Tuning an antibody Fv against the nucleoid-associated protein BALH_0020

The starting design was an antibody Fv set against a helix and a neighbouring glycine-rich loop of BALH_0020, a nucleoid-associated protein from Bacillus thuringiensis. Every structure and binding outcome here came from computation, not from experiment.

Target sequence: MMRGGMGNMNNMMKQMQKMQKEMAKAQEELGEKTVEGTAGGGMITVIANGHKQILEVKVKEEVVDPEDIEMLQDLVLAATNDALKKADELSNSTMGKFTKGLNLPGGMF

Starting design: VH: QVQLQESGPGLVKPSQTLSLTCSFSGFSLSTGLEVFGWIRQPSGKGLEWLAHIMSRDSKHYNPSLKSRLTISKDTSKNQVSLKITSVTAADTAVYFCAHADLTKFVFDYWGQGTLVTVSS VL: DIQMTQSTSSLSASVGDRVTITCRASQSKGNNVNWYQQKPGKAVKLLIYYTSNLASGVPSRFSGSGSGTDYTLTISSLQQEDFATYFCQQLHLFKFTFGQGTKLEIK

Modelled complex:
């Protein structure tokens, strides 16, 4: 039983632990980053974070028409989906380095 | 690929109703994210927005023409239509349909246009 | 309601020139000024949206700027294919208003 084989396994375990810490930090940082979805040329703005939590909905007065509630609903829907799409893109760009090319070997890895 | 194709009568007599149809492909009205507009251009003149309709049937009209305009859609045929009542020679123009998404709200795709002449 | 005015109906320029086309809004509301290119027999093409954003597939020699009531489209080095009529357009309260157009002609 040569110590060289155990040393190589220890280096692999250290690399895995470092990656787990970096992933946890990046995941935490995602919650602090925000994205902005819009609709109606900026009449509605939705703020979301990287965890897809909706933080704020901003509505300009000119889209609030009791005679056309469906338009308001459609604009809120579109802005929210735009924000969620951008949150996904933010998550992928932040976390992509941890999953890109990741191919865990069977068994020990 | 987004494509838009206008279809119209070519010639309409004064006082009649002008009917236009826009057929489209490359997207679906069922998403609720599409806006279709009608814009016209008299010969040698500028562009004039007429109306638009959203996938979920919300509509807006040019205020100066609103009493004469009706925009509608037929989701099963992927078509948007415009009617203009009581036409005069001033309604002679090339008529374009155009597409916007609900987020940007800018006309990013236009048809080639169809000429309509109002003449007795 | 906002009106968009392009005071110049026609411009003549040579290939390689820097060309500026101006547009004035009747009121200082909303910064949703877009620019379109129209060539005879072709579909109208979006060039610039929201004053300064370049639309997909548009050459970088096109740029837009402006604020308040005054807006410009600039072509930094005019090319043969830039022969066209250019329209500004504003969106306000979901109503679209176009300028009357500026025709760009080669000398």
């Amino acid at each position: 039983m040569m110590r060289g084989g155990m040393g190589n396994m220890n280096n692999m375990m250290k690399q895995m632990q470092k990656m787990q810490k970096e992933m946890a930090k990046a995941q935490e940082e995602l919650g602090e980053k925000t994205v902005e979805g819009t609709a109606g040329g900026g009449m509605i703005t939705v703020i979301a974070n990287g965890h897809k939590q909706i933080l704020e909905v901003k509505v300009k007065e000119e889209v609030v028409d009791p005679e056309d509630i469906e338009m308001l609903q459609d604009l809120v829907l579109a802005a929210t989906n735009d924000a969620l799409k951008k949150a996904d893109e933010l998550s992928n760009s932040t976390m992509g380095k941890f999953t890109k090319g990741l191919n865990l070997p069977g068994g020990m890895f | 690929q987004v494509q838009l194709q206008e279809s119209g009568p070519g010639l309409v007599k004064p006082s009649q109703t002008l009917s236009l149809t826009c057929s489209f492909s490359g997207f679906s009205l069922s998403t609720g994210l599409e806006v279709f507009g009608w814009i016209r251009q008299p010969s040698g003149k500028g562009l004039e927005w007429l109306a638009h309709i959203m996938s979920r049937d919300s509509k807006h009209y040019n205020p100066s023409l609103k009493s004469r305009l009706t925009i509608s859609k037929d989701t099963s045929k992927n078509q948007v239509s415009l009617k203009i009542t009581s036409v005069t020679a001033a309604d002679t123009a090339v008529y374009f349909c155009a597409h916007a998404d609900l987020t940007k709200f800018v006309f990013d795709y236009w048809g080639q246009g169809t000429l309509v002449t109002v003449s007795s | 309601d906002i009106q968009m005015t392009q005071s110049t109906s026609s411009l003549s320029a040579s290939v390689g020139d820097r060309v500026t086309i101006t547009c004035r809004a009747s009121q200082s509301k909303g910064n949703n000024v877009n620019w379109y290119q129209q060539k005879p027999g072709k579909a109208v093409k979006l060039l610039i949206y929201y004053t300064s954003n370049l639309a997909s597939g548009v050459p970088s020699r096109f740029s837009g700027s402006g604020s308040g009531t005054d807006y410009t489209l600039t072509i930094s080095s005019l090319q043969q294919e830039d022969f066209a009529t250019y329209f500004c357009q504003q969106l306000h309260l979901f109503k679209f208003t176009f300028g009357q157009g500026t025709k760009l002609e080669i000398k």

Numbering is sequential along each chain. Antibody residues are marked heavy or light, and all others belong to the target.

In CDR-H3, heavy L102 and heavy T103 made backbone-to-backbone hydrogen bonds with loop residues G40 and G41, while the leucine side chain lay against D74, L75 and A78 on the helix. In CDR-H2, heavy M54 and heavy H60 met M71, heavy R56 formed a salt bridge with D74, and heavy S58 hydrogen-bonded to D68. Heavy L33 in CDR-H1 rested on A78. From CDR-L3, light F94 covered a hydrophobic patch of M43, V63, M71 and L75, and light L93 leaned on E62.

1. Heavy L102→M + heavy K104→W was predicted to bind more tightly than the start and became the running best. Methionine kept the leucine's partners, and tryptophan, like lysine, only brushed G41. Nearby, heavy L33 reached L77 and heavy H60 hydrogen-bonded to D68, while heavy T103 left A78 and D82. The flexible methionine may have fitted the helix better, but neither mutation was tested alone.

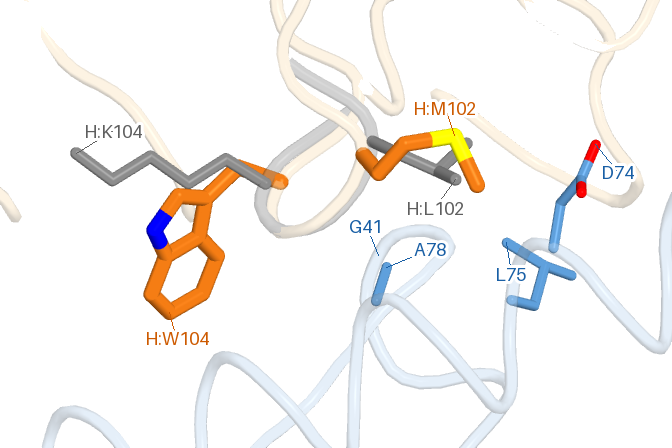
Heavy L102→M and heavy K104→W, with old side chains in gray, new ones in orange, and target G41, D74, L75 and A78 in blue. Dashes in these pictures mark polar contacts in a single prediction; the text counts only contacts that most of the models share.

2. Heavy S28→D + light K95→R scored about level with the running best and was not kept. Neither position, in CDR-H1 and CDR-L3 respectively, had a lasting contact with the target before or after. Elsewhere, CDR-H3 gained contact with T38 while hydrogen bonds to D68 and G40 disappeared.

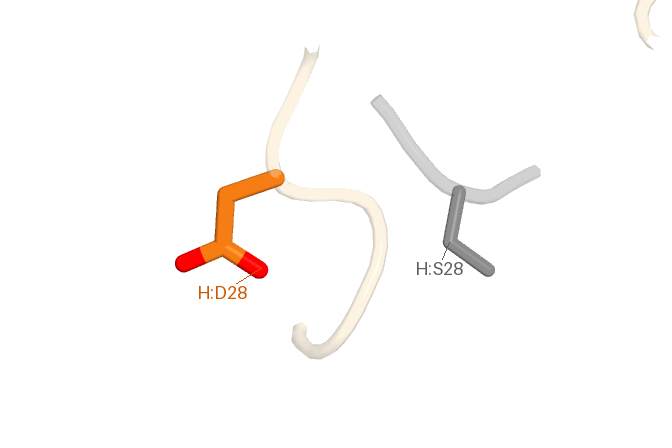
Heavy S28→D, with the old binder laid onto the new pose and no target residue near enough to draw.

3. With heavy M54→F + light F94→L, predicted binding weakened, and the running best stayed. The new heavy-chain ring held D74 but exchanged M71 for L75. The smaller light-chain leucine kept M71 and touched G40 but gave up V63 and L75. Both mutations reshaped the packing around M71, so either could have been responsible.

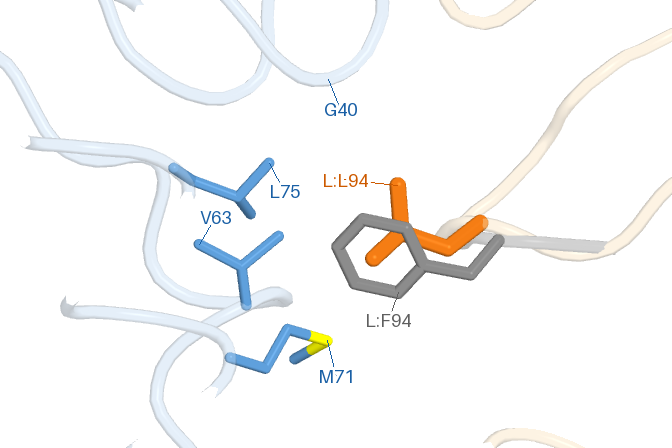
Light F94→L beside target G40, V63, M71 and L75.

4. Heavy L33→H + heavy M54→F + light L91→N scored slightly below the running best and was dropped. Histidine stayed on L77 and A78, left D74 and hydrogen-bonded to N81. Phenylalanine retained M71 and D74, while the asparagine in CDR-L3 lost a faint contact with the glycine loop. An added hydrogen bond was not enough to lift this combination.

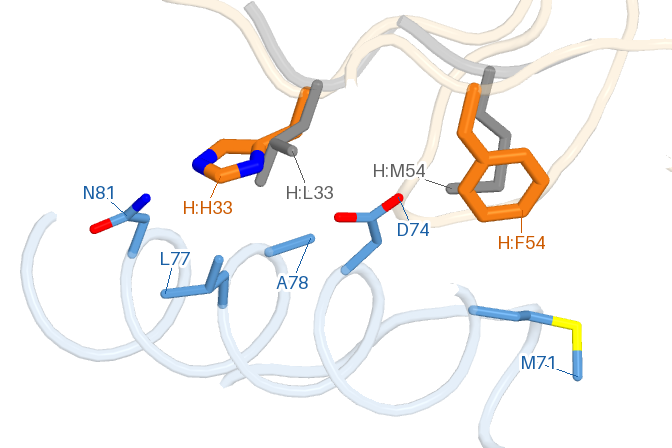
Heavy L33→H and heavy M54→F with target M71, D74, L77, A78 and N81.

5. Heavy M54→K + light L91→H was predicted to bind far more weakly and was discarded. The antibody could not be placed reliably, so its new contacts were unknown. Heavy M54 had lain against M71 and D74, and burying a charge beside M71 may have cost more than the nearby aspartate could repay.

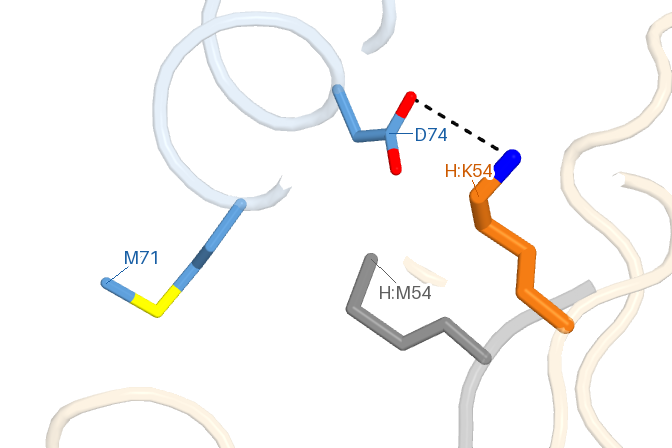
Heavy M54→K with target M71 and D74.

6. Heavy H60→I + heavy W104→H left predicted binding about the same, so the running best stood. Isoleucine kept M71 but could not supply the side-chain hydrogen bond to D68, and histidine skimmed G41 as tryptophan had. Heavy R56 gained contact with E70 and a hydrogen bond to Q73, possibly making up the difference.

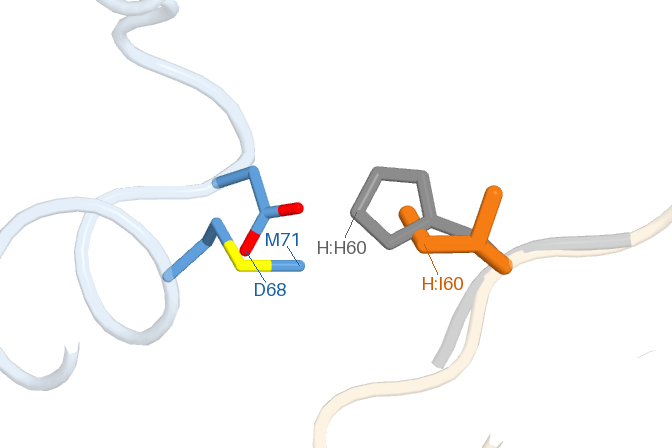
Heavy H60→I near target D68 and M71.

7. Heavy S28→D + heavy T103→V scored above the running best and replaced it. Valine preserved the backbone hydrogen bonds to G40 and G41 and added contact with D82. The aspartate stayed off the target and had brought no evident gain in variant 2, making valine the likelier cause. Exchanging threonine's hydroxyl for a methyl may have improved packing while keeping the branched shape.

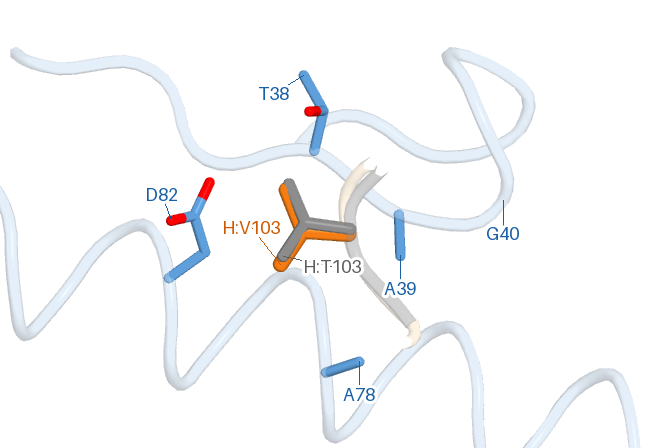
Heavy T103→V among target T38, A39, G40, A78 and D82.

8. Heavy V103→Y + light L93→K roughly tied with the running best and was not adopted. Tyrosine kept the backbone bonds and D82, and it reached A78 as heavy M102 lost that contact. Lysine stayed against E62 and added a backbone hydrogen bond, but no salt bridge. Heavy position 103 apparently had room for a ring.

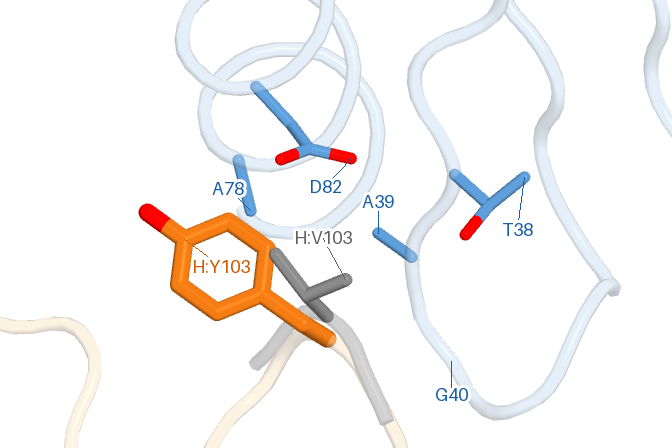
Heavy V103→Y among target T38, A39, G40, A78 and D82.

9. Heavy M54→F + light L93→N scored below the running best and was set aside. Phenylalanine held M71 but lost D74, and asparagine only grazed E62 and M43. Heavy H60 also came off M71, and heavy M102 off A78. This suggested that a rigid ring at heavy position 54 disturbed its neighbours, though the light-chain mutation could have contributed.

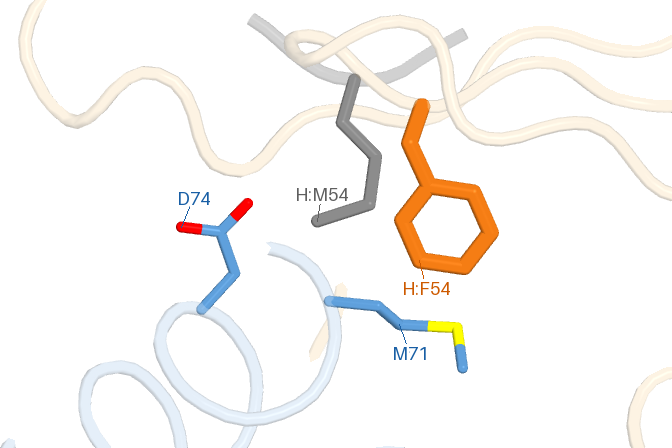
Heavy M54→F beside target M71 and D74.

10. For heavy M102→Q + heavy V103→K, predicted binding was far weaker, and neither was kept. No trustworthy model of the complex emerged. The old residues had gripped the glycine loop through their backbones while laying nonpolar side chains on the helix. Polar or charged replacements would probably have paid heavily to shed water there.

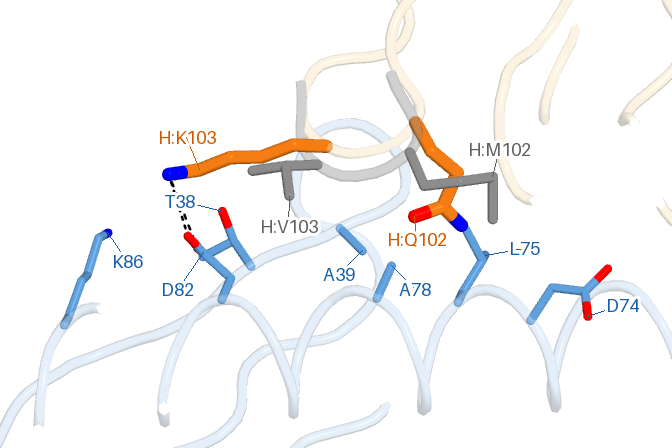
Heavy M102→Q and heavy V103→K with target T38, A39, D74, L75, A78, D82 and K86.

11. Heavy S58→I + heavy M102→D scored far below the running best and was rejected. The binding arrangement was too uncertain to interpret. Heavy S58 had been only loosely engaged, whereas heavy M102 had sat on D74, L75 and A78. The aspartate was thus the stronger suspect, since it would remove hydrophobic surface and put a negative charge beside D74.

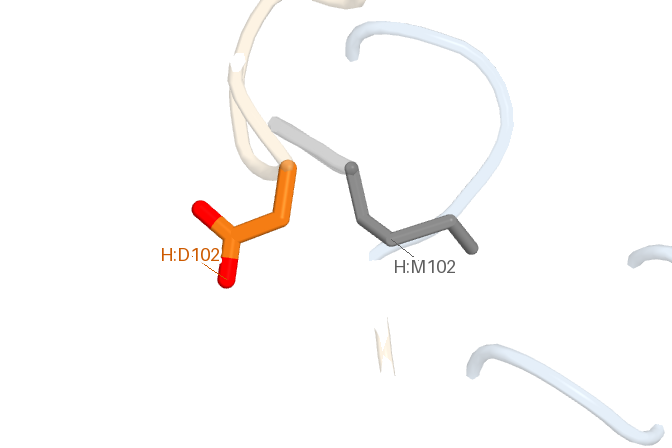
Heavy M102→D, with the old binder superimposed on the new pose and no target residue within drawing range.

12. Light K29→V + light L93→N + light F94→L was predicted to bind slightly more tightly, and all three were carried forward. Valine, in CDR-L1, stayed clear of the target, asparagine kept E62, and leucine held G40 and M71 while releasing V63 and L75. The gain may have been indirect, as heavy M54 took up L75 and CDR-H2 added hydrogen bonds to D74 and D68. Both CDR-L3 mutations had earlier accompanied heavy M54→F, which now looked the likelier problem in variants 3 and 9.

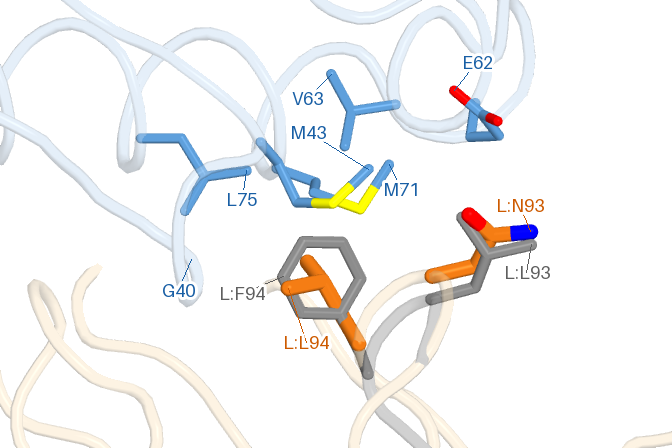
Light L93→N and light F94→L with target G40, M43, E62, V63, M71 and L75.

13. Heavy M54→Y + light L91→G gave weaker predicted binding and went no further. Tyrosine touched only M71, where methionine had also covered D74 and L75, and heavy R56 lost its backbone hydrogen bond with D74. Glycine remained at the fringe of G40. The result fitted the idea that aromatic rings suited heavy position 54 poorly, although glycine may also have loosened CDR-L3.

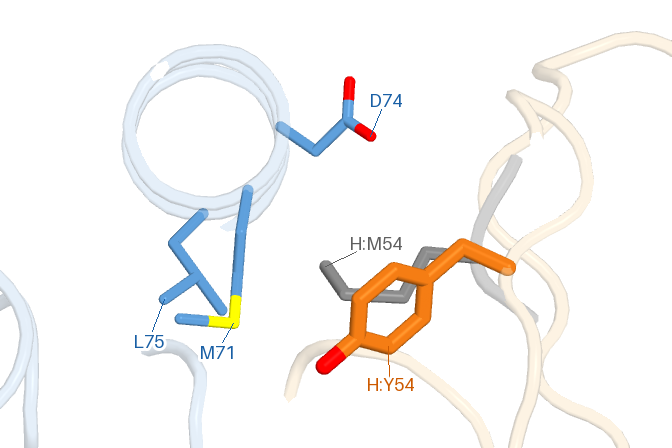
Heavy M54→Y with target M71, D74 and L75.

14. Heavy D57→G + heavy W104→H scored about even with the running best, which was retained. Glycine gave up a marginal contact with E70, and histidine just reached G41. As in variant 6, removing the tryptophan carried no clear cost, suggesting that its bulk mattered little.

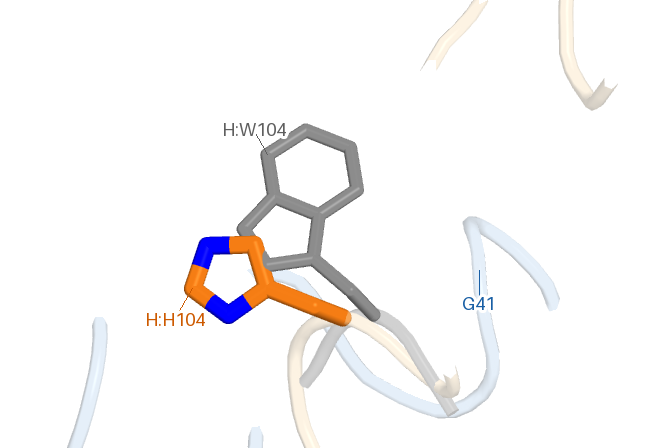
Heavy W104→H next to target G41.

15. Heavy M102→Y + light L91→Q was predicted to bind more weakly and was not kept. Tyrosine preserved the G40 backbone bond and the A78 contact but lost D74 and L75. Glutamine, like the leucine before it, hardly met the loop. The ring was probably too bulky to follow methionine's path along the helix.

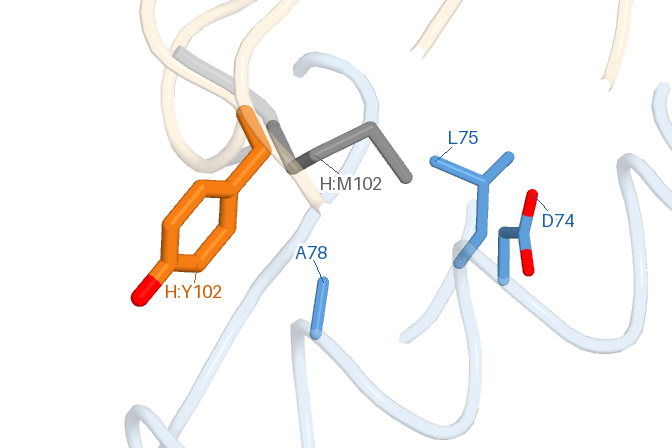
Heavy M102→Y with target D74, L75 and A78.

16. Heavy M102→L + heavy W104→H + light A55→H scored below the running best, leaving it in place. Leucine kept G40, D74 and A78 but missed L75, and heavy M54 slipped off M71 and L75. Light position 55, in CDR-L2, remained away from the target, and heavy W104→H had been tolerated before. That pointed toward methionine being preferred over leucine, without isolating the effect.

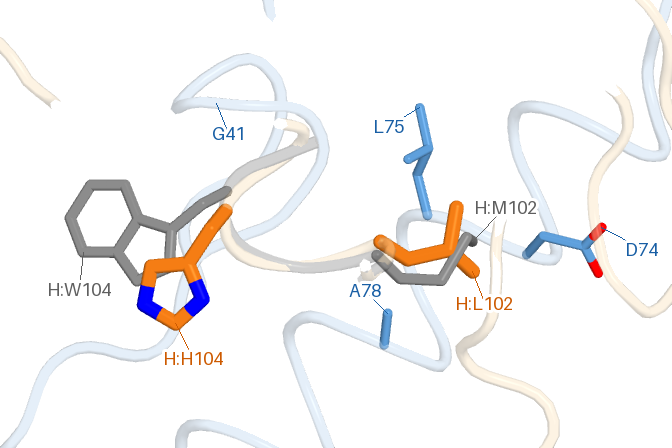
Heavy M102→L and heavy W104→H with target G41, D74, L75 and A78.

17. With heavy L33→I + heavy R56→Y, the design scored far below the running best and was discarded. Its placement on the target was unreliable. Arginine had supplied a salt bridge to D74 that tyrosine could not replace, a plausible cause. The differently branched isoleucine might also have fitted poorly against L77 and A78.

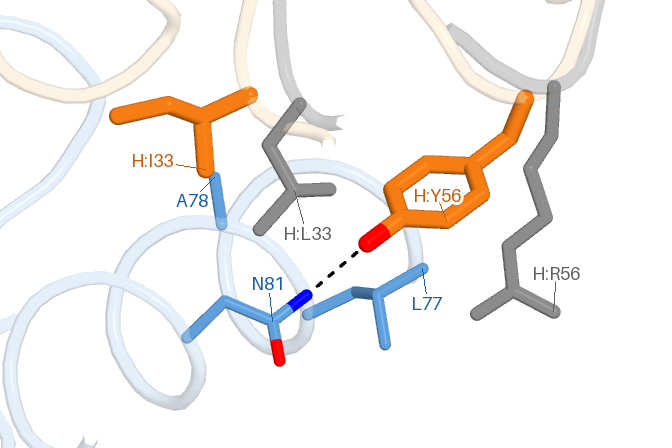
Heavy L33→I and heavy R56→Y, with the old binder laid onto the new pose, near target L77, A78 and N81.

18. Heavy E34→H + heavy H60→T was predicted to bind more tightly and became the running best. Heavy position 34 had no lasting target contact either way, threonine gave up histidine's contacts with D68 and M71, and light L94 picked up M43. These contacts did not readily explain the gain. Removing a negative charge may have helped against this acidic surface.

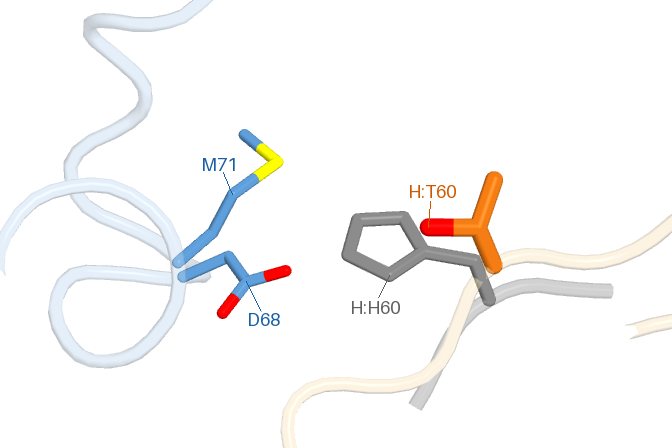
Heavy H60→T with target D68 and M71.

Variant 18 was the best overall and was predicted to bind far more tightly than the start, with moderate confidence in its modelled interface. It carried heavy S28→D + E34→H + H60→T + L102→M + T103→V + K104→W and light K29→V + L93→N + F94→L.

Final design: VH: QVQLQESGPGLVKPSQTLSLTCSFSGFDLSTGLHVFGWIRQPSGKGLEWLAHIMSRDSKTYNPSLKSRLTISKDTSKNQVSLKITSVTAADTAVYFCAHADMVWFVFDYWGQGTLVTVSS VL: DIQMTQSTSSLSASVGDRVTITCRASQSVGNNVNWYQQKPGKAVKLLIYYTSNLASGVPSRFSGSGSGTDYTLTISSLQQEDFATYFCQQLHNLKFTFGQGTKLEIK

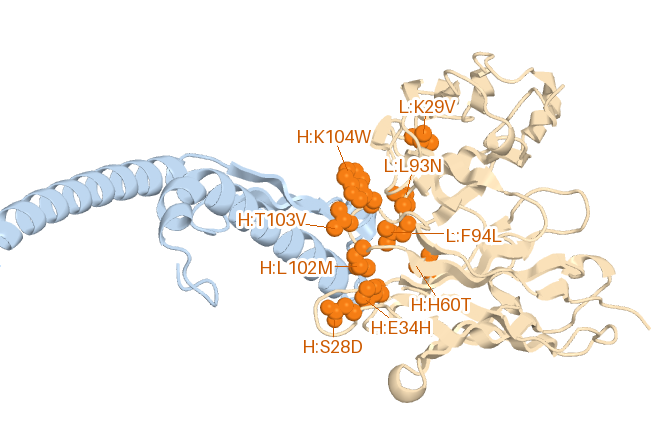
The whole final complex, with the target in pale blue, the binder in pale orange and side chains that differ from the start as orange spheres.

The predictions favored a binder that held G40 and G41 through the CDR-H3 backbone and covered the helix from M71 to A78 with flexible, nonpolar side chains. Because mutations always came in groups, the preference at each position remains an inference. Methionine did best at heavy 102, against D74, L75 and A78, and at heavy 54, against M71 and D74. Valine suited heavy 103 beside D82, with tyrosine tolerated. The best design also kept heavy R56 paired with D74 and heavy L33 on L77 and A78. Leucine was enough at light 94 to cover M43 and M71, while heavy 60, heavy 104 and light 93 accepted varied side chains.

The predictions disfavored rings or lysine at heavy 54, and tyrosine or a return to leucine at heavy 102. The largest losses came in variants that put polar or charged residues at those two positions or replaced heavy R56 along with heavy L33. Every variant that altered light L91 also scored lower, but each changed one of the two methionines as well, so that position's own preference remained unresolved.